# Side-chain replacements in a nanobody designed against a Rieske domain

The target is a Rieske (2Fe-2S) domain protein from Actinomycetes: MTDQQPIDVLAIDVLAAADLGDGDAHTVPAKLTGWSDAITVFRDGDTYYALDDTCPHEKASLGEGWLENGEIECPLHQSRFSLKTGAVTCLPATRNARTHKVEAIAGRLWLTPGQSPTDAG

The starting binder is a 115-residue nanobody: EVQLVESGGGLVQAGESLRLSCAASGSTSSISAMGWYRQPPGKQREGVAAIASSGNIYYAESVKGRFAISKANAKNTVYLQMNSLRPEDTAVYYCKVRIGGRNYWGQGTQVTVSS

Residues are numbered sequentially along each chain, without an antibody numbering scheme. All structures and binding effects here are computed predictions; none is measured.

The target site combines strand residues, including Trp66, Leu67, Glu68 and Glu73, with loop residues such as Asp22, Glu64, Pro75 and Leu76. The binder's CDR2 hydrogen-bonds to target Glu64 through Ser54, Asn56 and Tyr58. Its Ala33, Tyr37, Lys96 and Asn103 surround target Trp66, and Lys96 also forms a salt bridge with target Glu68.

Every replacement is in the binder, and each mutant is compared with the parent, the best design so far.

## Serine 54 to tyrosine, valine 97 to tyrosine, glycine 101 to tyrosine

The predicted effect is strongly negative. In the parent, Ser54 hydrogen-bonds to target Glu64, while Val97 and Gly101 in CDR3 only graze the target. The mutant has no reliable placement. Three new rings may be too bulky, but none can be blamed individually, and all are dropped.

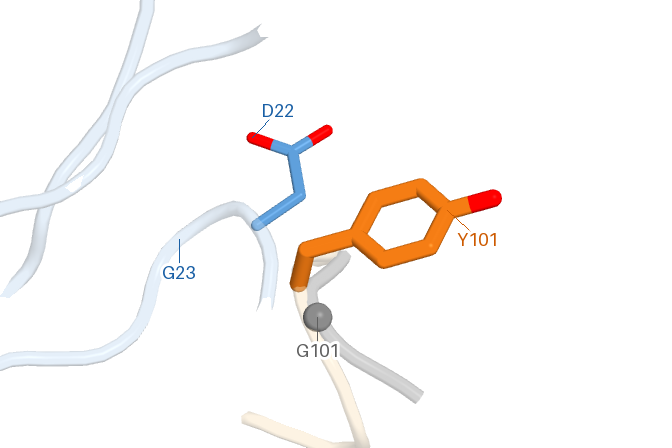
Binder glycine 101 to tyrosine near target Asp22 and Gly23, with old side chains gray, new ones orange and target residues blue. Dashes in these pictures mark polar contacts in a single prediction; the discussion ignores those that don't recur across predictions.

## Arginine 98 to isoleucine, asparagine 103 to glutamate

This mutant is far less likely to bind, by the model, and is discarded. Binder Arg98 hydrogen-bonds to the target backbone at Gly23 and Leu67, and Asn103 does so at Leu67. No dependable pose emerges afterwards. The pair removes a positive charge and adds a negative one, which plausibly suits this acidic surface poorly.

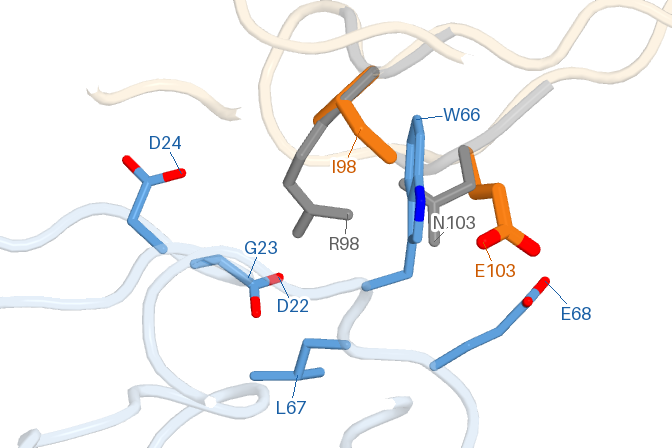
Arginine 98 to isoleucine and asparagine 103 to glutamate, overlaid on the parent's pose near target Gly23, Trp66, Leu67 and Glu68.

## Tyrosine 58 to phenylalanine, tyrosine 59 to lysine

These replacements are expected to hurt badly, so the parent stays. Binder Tyr58 rests against target Pro75 and Leu76 and hydrogen-bonds to Glu64, whereas Tyr59 just brushes Leu76. Phenylalanine keeps the ring but lacks the hydroxyl. That loss could explain the uncertain docking, though Lys59 may contribute.

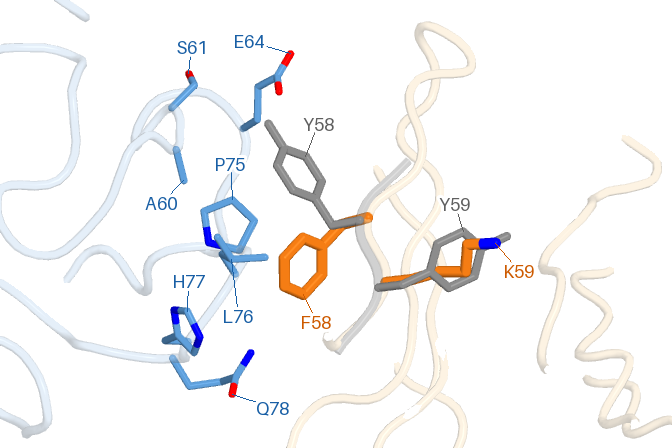
Tyrosine 58 to phenylalanine and tyrosine 59 to lysine, overlaid on the parent's pose near target Glu64, Pro75 and Leu76.

## Tyrosine 58 to proline, tyrosine 59 to tryptophan

The predicted effect is large and negative, and neither replacement is kept. The model cannot place this mutant with confidence. Proline removes both the ring and the hydroxyl that face the target, and may also distort the binder's backbone.

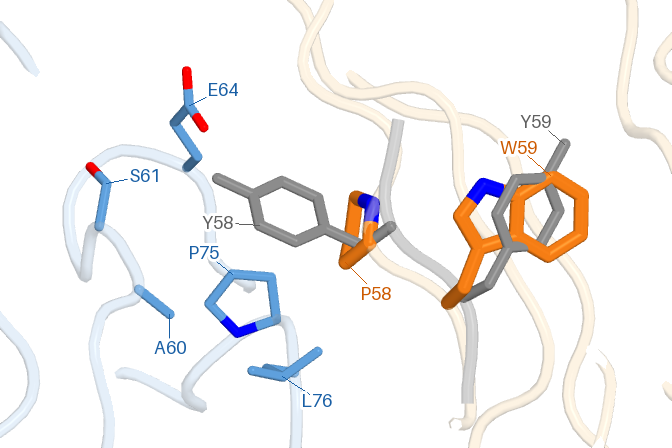
Tyrosine 58 to proline and tyrosine 59 to tryptophan, overlaid on the parent's pose near target Glu64, Pro75 and Leu76.

## Glycine 101 to serine

By the model, this mutant is much less likely to bind, and it is set aside. Binder Gly101 lightly touches target Asp22 and Gly23; with serine, no convincing pose appears. Such faint contacts do not explain the loss.

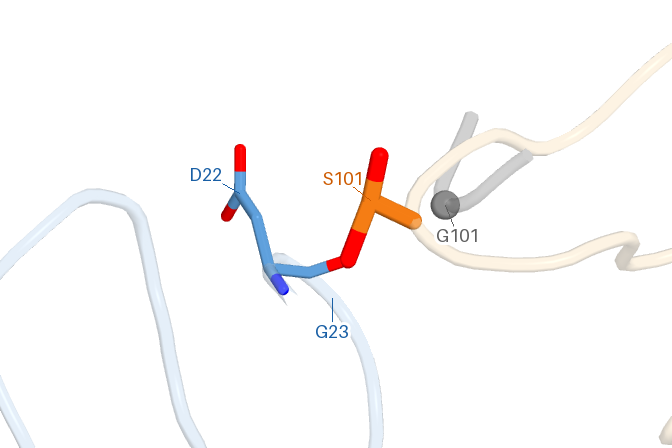
Glycine 101 to serine beside target Asp22 and Gly23.

## Arginine 98 to glycine

This replacement is expected to help, and the mutant becomes the parent. The arginine's hydrogen bonds to the backbone of target Gly23 and Leu67 disappear, and Gly98 only skims Trp66. Contacts alone do not explain the gain. Perhaps removing a long side chain lets CDR3 settle more comfortably.

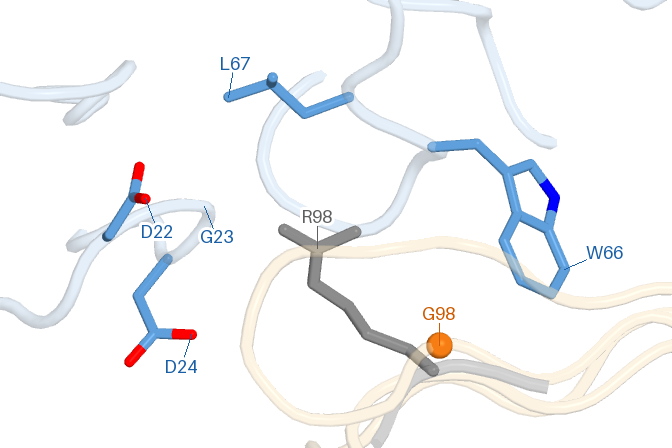
Arginine 98 to glycine near target Gly23, Trp66 and Leu67.

## Tyrosine 58 to valine, valine 97 to phenylalanine, glycine 98 to tyrosine

The predicted effect is sharply negative, leaving the parent unchanged. Its Tyr58 now also reaches target Ala60 and the backbone of Ser61. Valine is short and has no polar group, while the two new CDR3 rings could crowd target Trp66. Without a trustworthy pose, these causes cannot be separated.

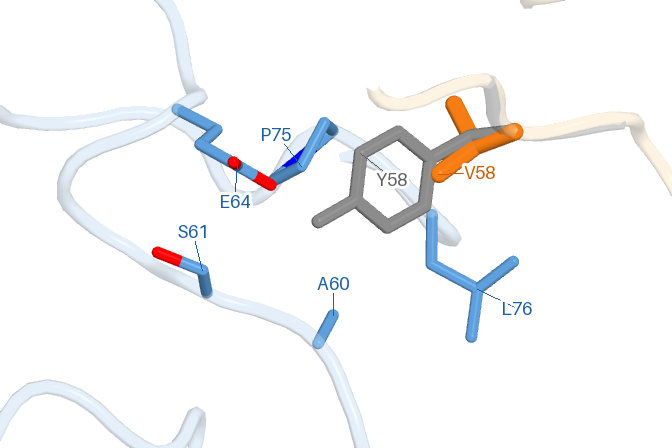
Tyrosine 58 to valine, overlaid on the parent's pose near target Ala60, Ser61, Glu64, Pro75 and Leu76.

## Alanine 33 to proline, tyrosine 58 to methionine, asparagine 103 to histidine

Together these are expected to hurt substantially, and they are not carried forward. Binder Pro33 still lies against target Trp66, and His103 keeps the hydrogen bond to the Leu67 backbone. Met58 covers target Pro75 and Leu76 but loses the hydrogen bonds to Ser61 and Glu64, suggesting that nonpolar contact alone is insufficient there. Elsewhere, binder Tyr37 switches from target Glu73 to the Pro75 backbone, and Lys96 from Glu68 to Glu73.

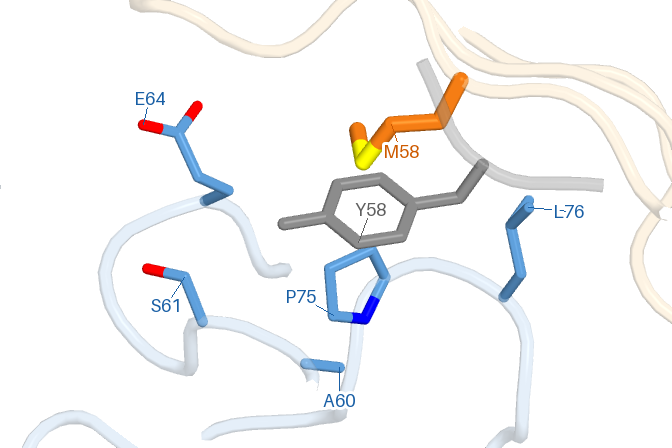
Tyrosine 58 to methionine among target Ala60, Ser61, Glu64, Pro75 and Leu76.

## Glycine 100 to lysine, glycine 101 to serine

This mutant is more likely to bind, by the model, and becomes the parent. Both glycines had only glancing contacts. Now binder Lys100 lies against target Asp22, while Ser101 hydrogen-bonds to Asp22 and touches Asp44. A positive charge and a hydroxyl plausibly suit these carboxylates. Binder Lys96 also moves its salt bridge to target Glu73, and Asn103 trades its hydrogen bond to Leu67 for one to Glu68.

Ser101 was predicted to hurt in the starting design, so its value appears to depend on Gly98, Lys100 or both.

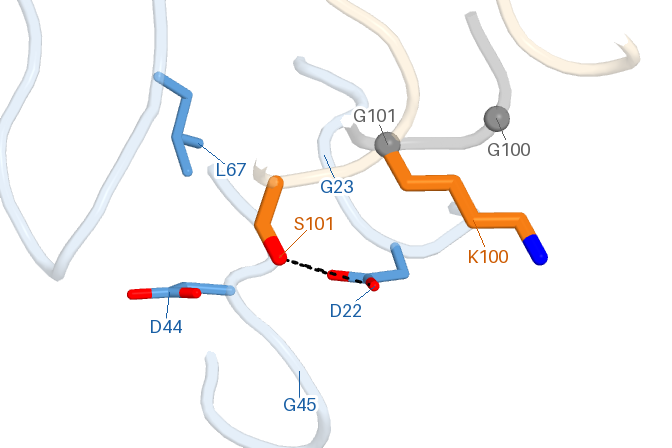
Glycine 100 to lysine and glycine 101 to serine near target Asp22, Gly23 and Asp44.

## Tyrosine 58 to leucine, lysine 96 to tyrosine, lysine 100 to glutamine

The predicted effect is heavily negative, and the parent stands. The binder gives up Tyr58's hydroxyl, Lys96's salt bridge to target Glu73 and the positive charge beside target Asp22. Any of these might account for the lack of a well-defined pose.

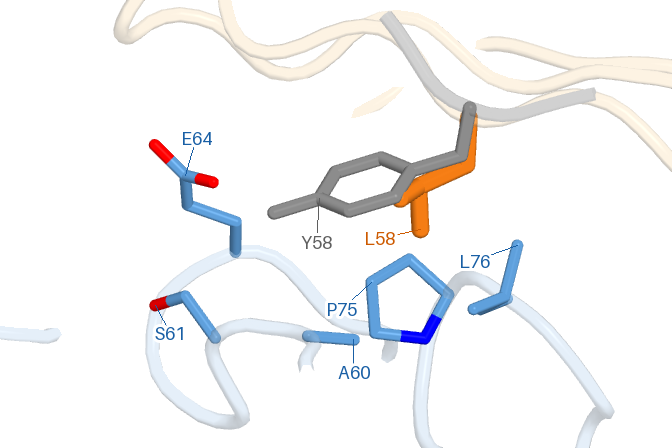
Tyrosine 58 to leucine, overlaid on the parent's pose near target Ser61, Glu64, Pro75 and Leu76.

## Alanine 52 to serine, tyrosine 59 to aspartate, lysine 96 to proline

Binding is far less likely, by the model, so all three are dropped. In the parent, Ala52 touches target Glu64 and Lys96 pairs with target Glu73. The mutant cannot be docked reliably. Losing the lysine while adding an aspartate probably worsens the charge match.

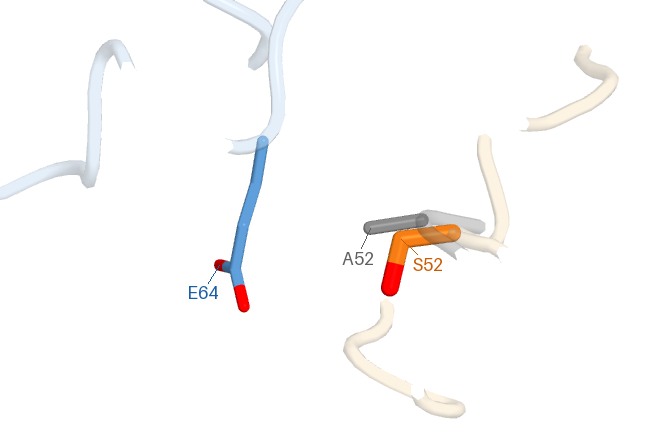
Alanine 52 to serine, overlaid on the parent's pose beside target Glu64.

## Tyrosine 58 to tryptophan, serine 101 to glutamine

This pair is expected to hurt considerably and is not retained. Binder Gln101 hydrogen-bonds to both target Asp22 and Asp44, but Lys100 loses touch with Asp22. Trp58 keeps the contacts with target Pro75 and Leu76 yet makes neither of tyrosine's hydrogen bonds, to Ser61 and Glu64. The losses may outweigh the extra bond in CDR3.

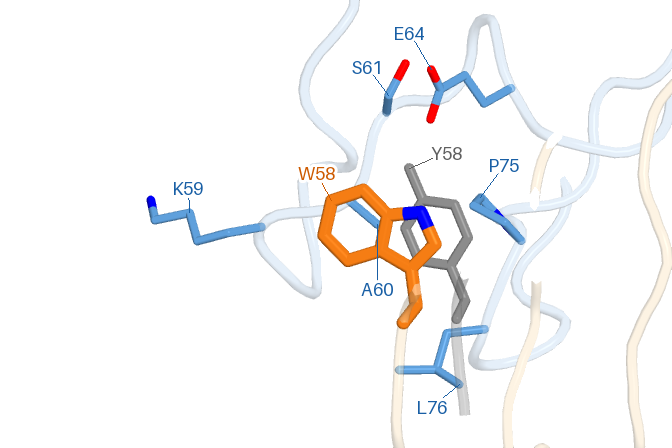
Tyrosine 58 to tryptophan among target Ala60, Ser61, Glu64, Pro75 and Leu76.

## Serine 101 to aspartate

The predicted effect is strongly negative, so serine stays. A hydroxyl that hydrogen-bonds to target Asp22 gives way to a carboxylate close to both Asp22 and Asp44, and binder Lys100 loses its contact. Repulsion between like charges is the likely cause.

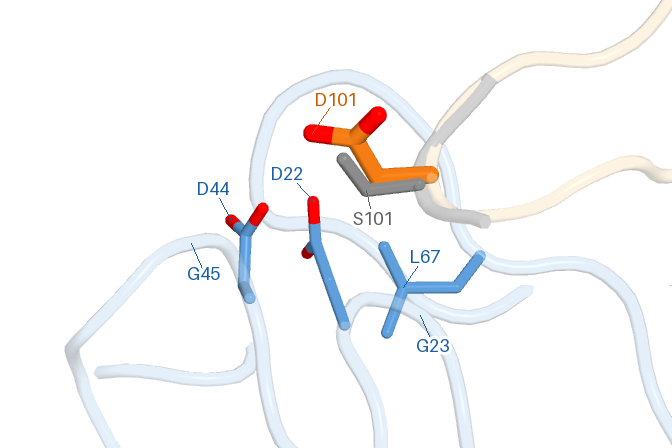
Serine 101 to aspartate near target Asp22 and Asp44.

## Lysine 96 to tyrosine

This mutant is much less likely to bind, by the model, and has no credible pose. Binder Lys96, which is kept, lies along target Trp66 and forms a salt bridge with Glu73. Because the replacement comes alone, it shows that this position matters, probably through both its charge and its slender shape.

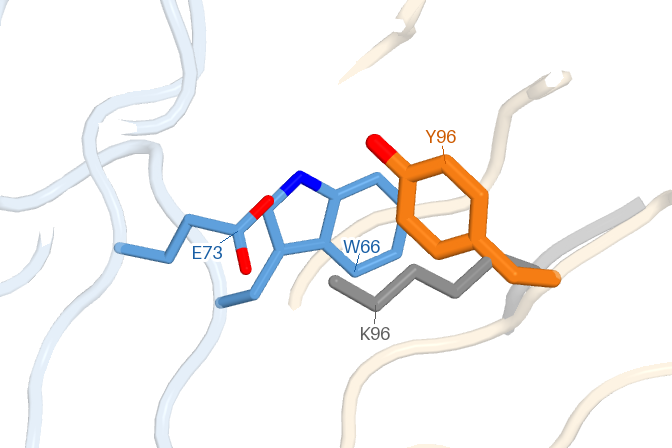
Lysine 96 to tyrosine, overlaid on the parent's pose beside target Trp66 and Glu73.

## Alanine 52 to methionine, serine 101 to glycine, asparagine 103 to serine

These replacements are expected to hurt greatly, and the parent remains. Binder Met52 reaches beyond target Glu64 to Gly65 and Trp66, but Tyr58 loses its hydrogen bond to Glu64, and Asn56 no longer presses against it. Gly101 gives up the bond to target Asp22. Ser103 bonds to target Glu68 but leaves Trp66, and Lys96 gains a salt bridge to Glu68. The new contacts apparently cannot offset the lost ones.

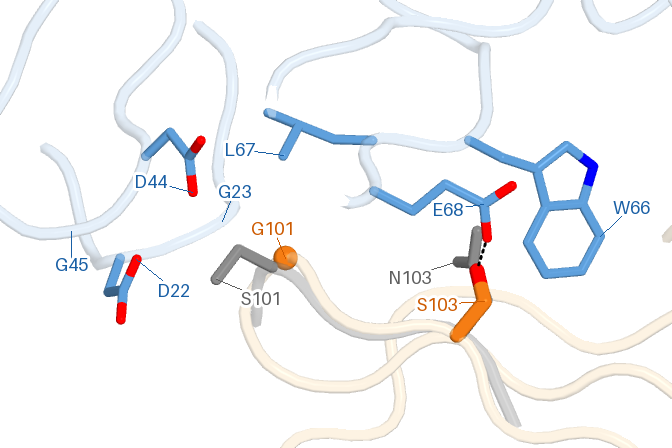
Serine 101 to glycine and asparagine 103 to serine near target Asp22, Asp44, Trp66 and Glu68.

## Alanine 33 to proline, alanine 52 to histidine, isoleucine 99 to tryptophan

The predicted effect is positive, and all three are kept. Binder Pro33 in CDR1 adds target Gly65 to the existing Trp66 contact, and His52 sits against Glu64 as alanine did. Position 99 makes no lasting contact before or after, and Lys100 leaves target Asp22. A snugger fit near Trp66 is plausible, but no single replacement can take the credit.

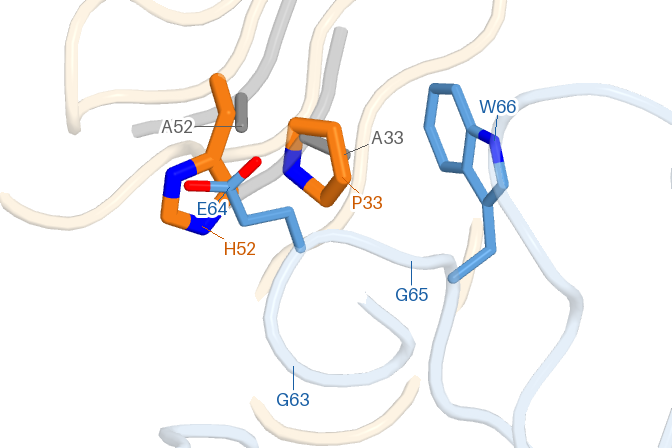
Alanine 33 to proline and alanine 52 to histidine near target Glu64, Gly65 and Trp66.

## What the predictions favor

The best design overall carries Pro33, His52, Gly98, Trp99, Lys100 and Ser101: EVQLVESGGGLVQAGESLRLSCAASGSTSSISPMGWYRQPPGKQREGVAAIHSSGNIYYAESVKGRFAISKANAKNTVYLQMNSLRPEDTAVYYCKVGWKSRNYWGQGTQVTVSS

It is far more likely to bind than the starting design, by the model, and its predicted interface is confident.

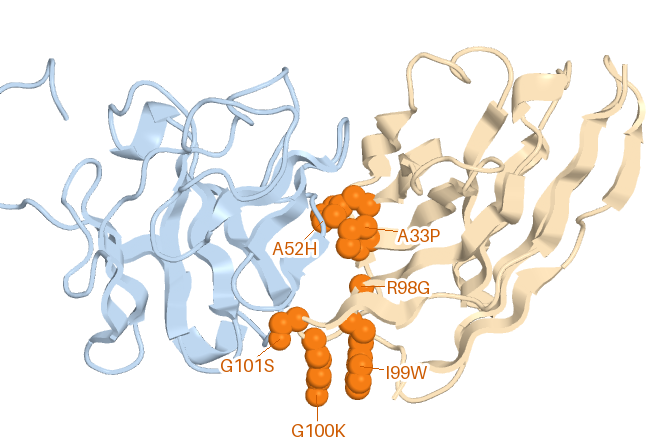
The final complex, with the target pale blue, the binder pale orange and side chains that differ from the start as orange spheres.

The predictions favor a binder that surrounds target Trp66 and offers hydrogen-bond donors or positive charge to the nearby carboxylates. Binder Pro33, Tyr37, Lys96 and Asn103 enclose that tryptophan, with Tyr37 and Lys96 also engaging target Glu73, and Asn103 engaging Glu68. Binder Ser54, Asn56 and Tyr58 supply polar groups to target Glu64.

Tyrosine seems to suit position 58 because it combines a ring for target Pro75 with a hydroxyl for hydrogen bonding. Every mutant lacking it is predicted to be much worse, although each carries other replacements. In CDR3, the model prefers glycine to arginine at 98 and, alongside Gly98 and Lys100, a small hydroxyl at 101 facing target Asp22.

The predictions argue against an acidic side chain at 101, against giving up Lys96, and against gaining contacts elsewhere at the cost of the hydrogen bonds to target Glu64.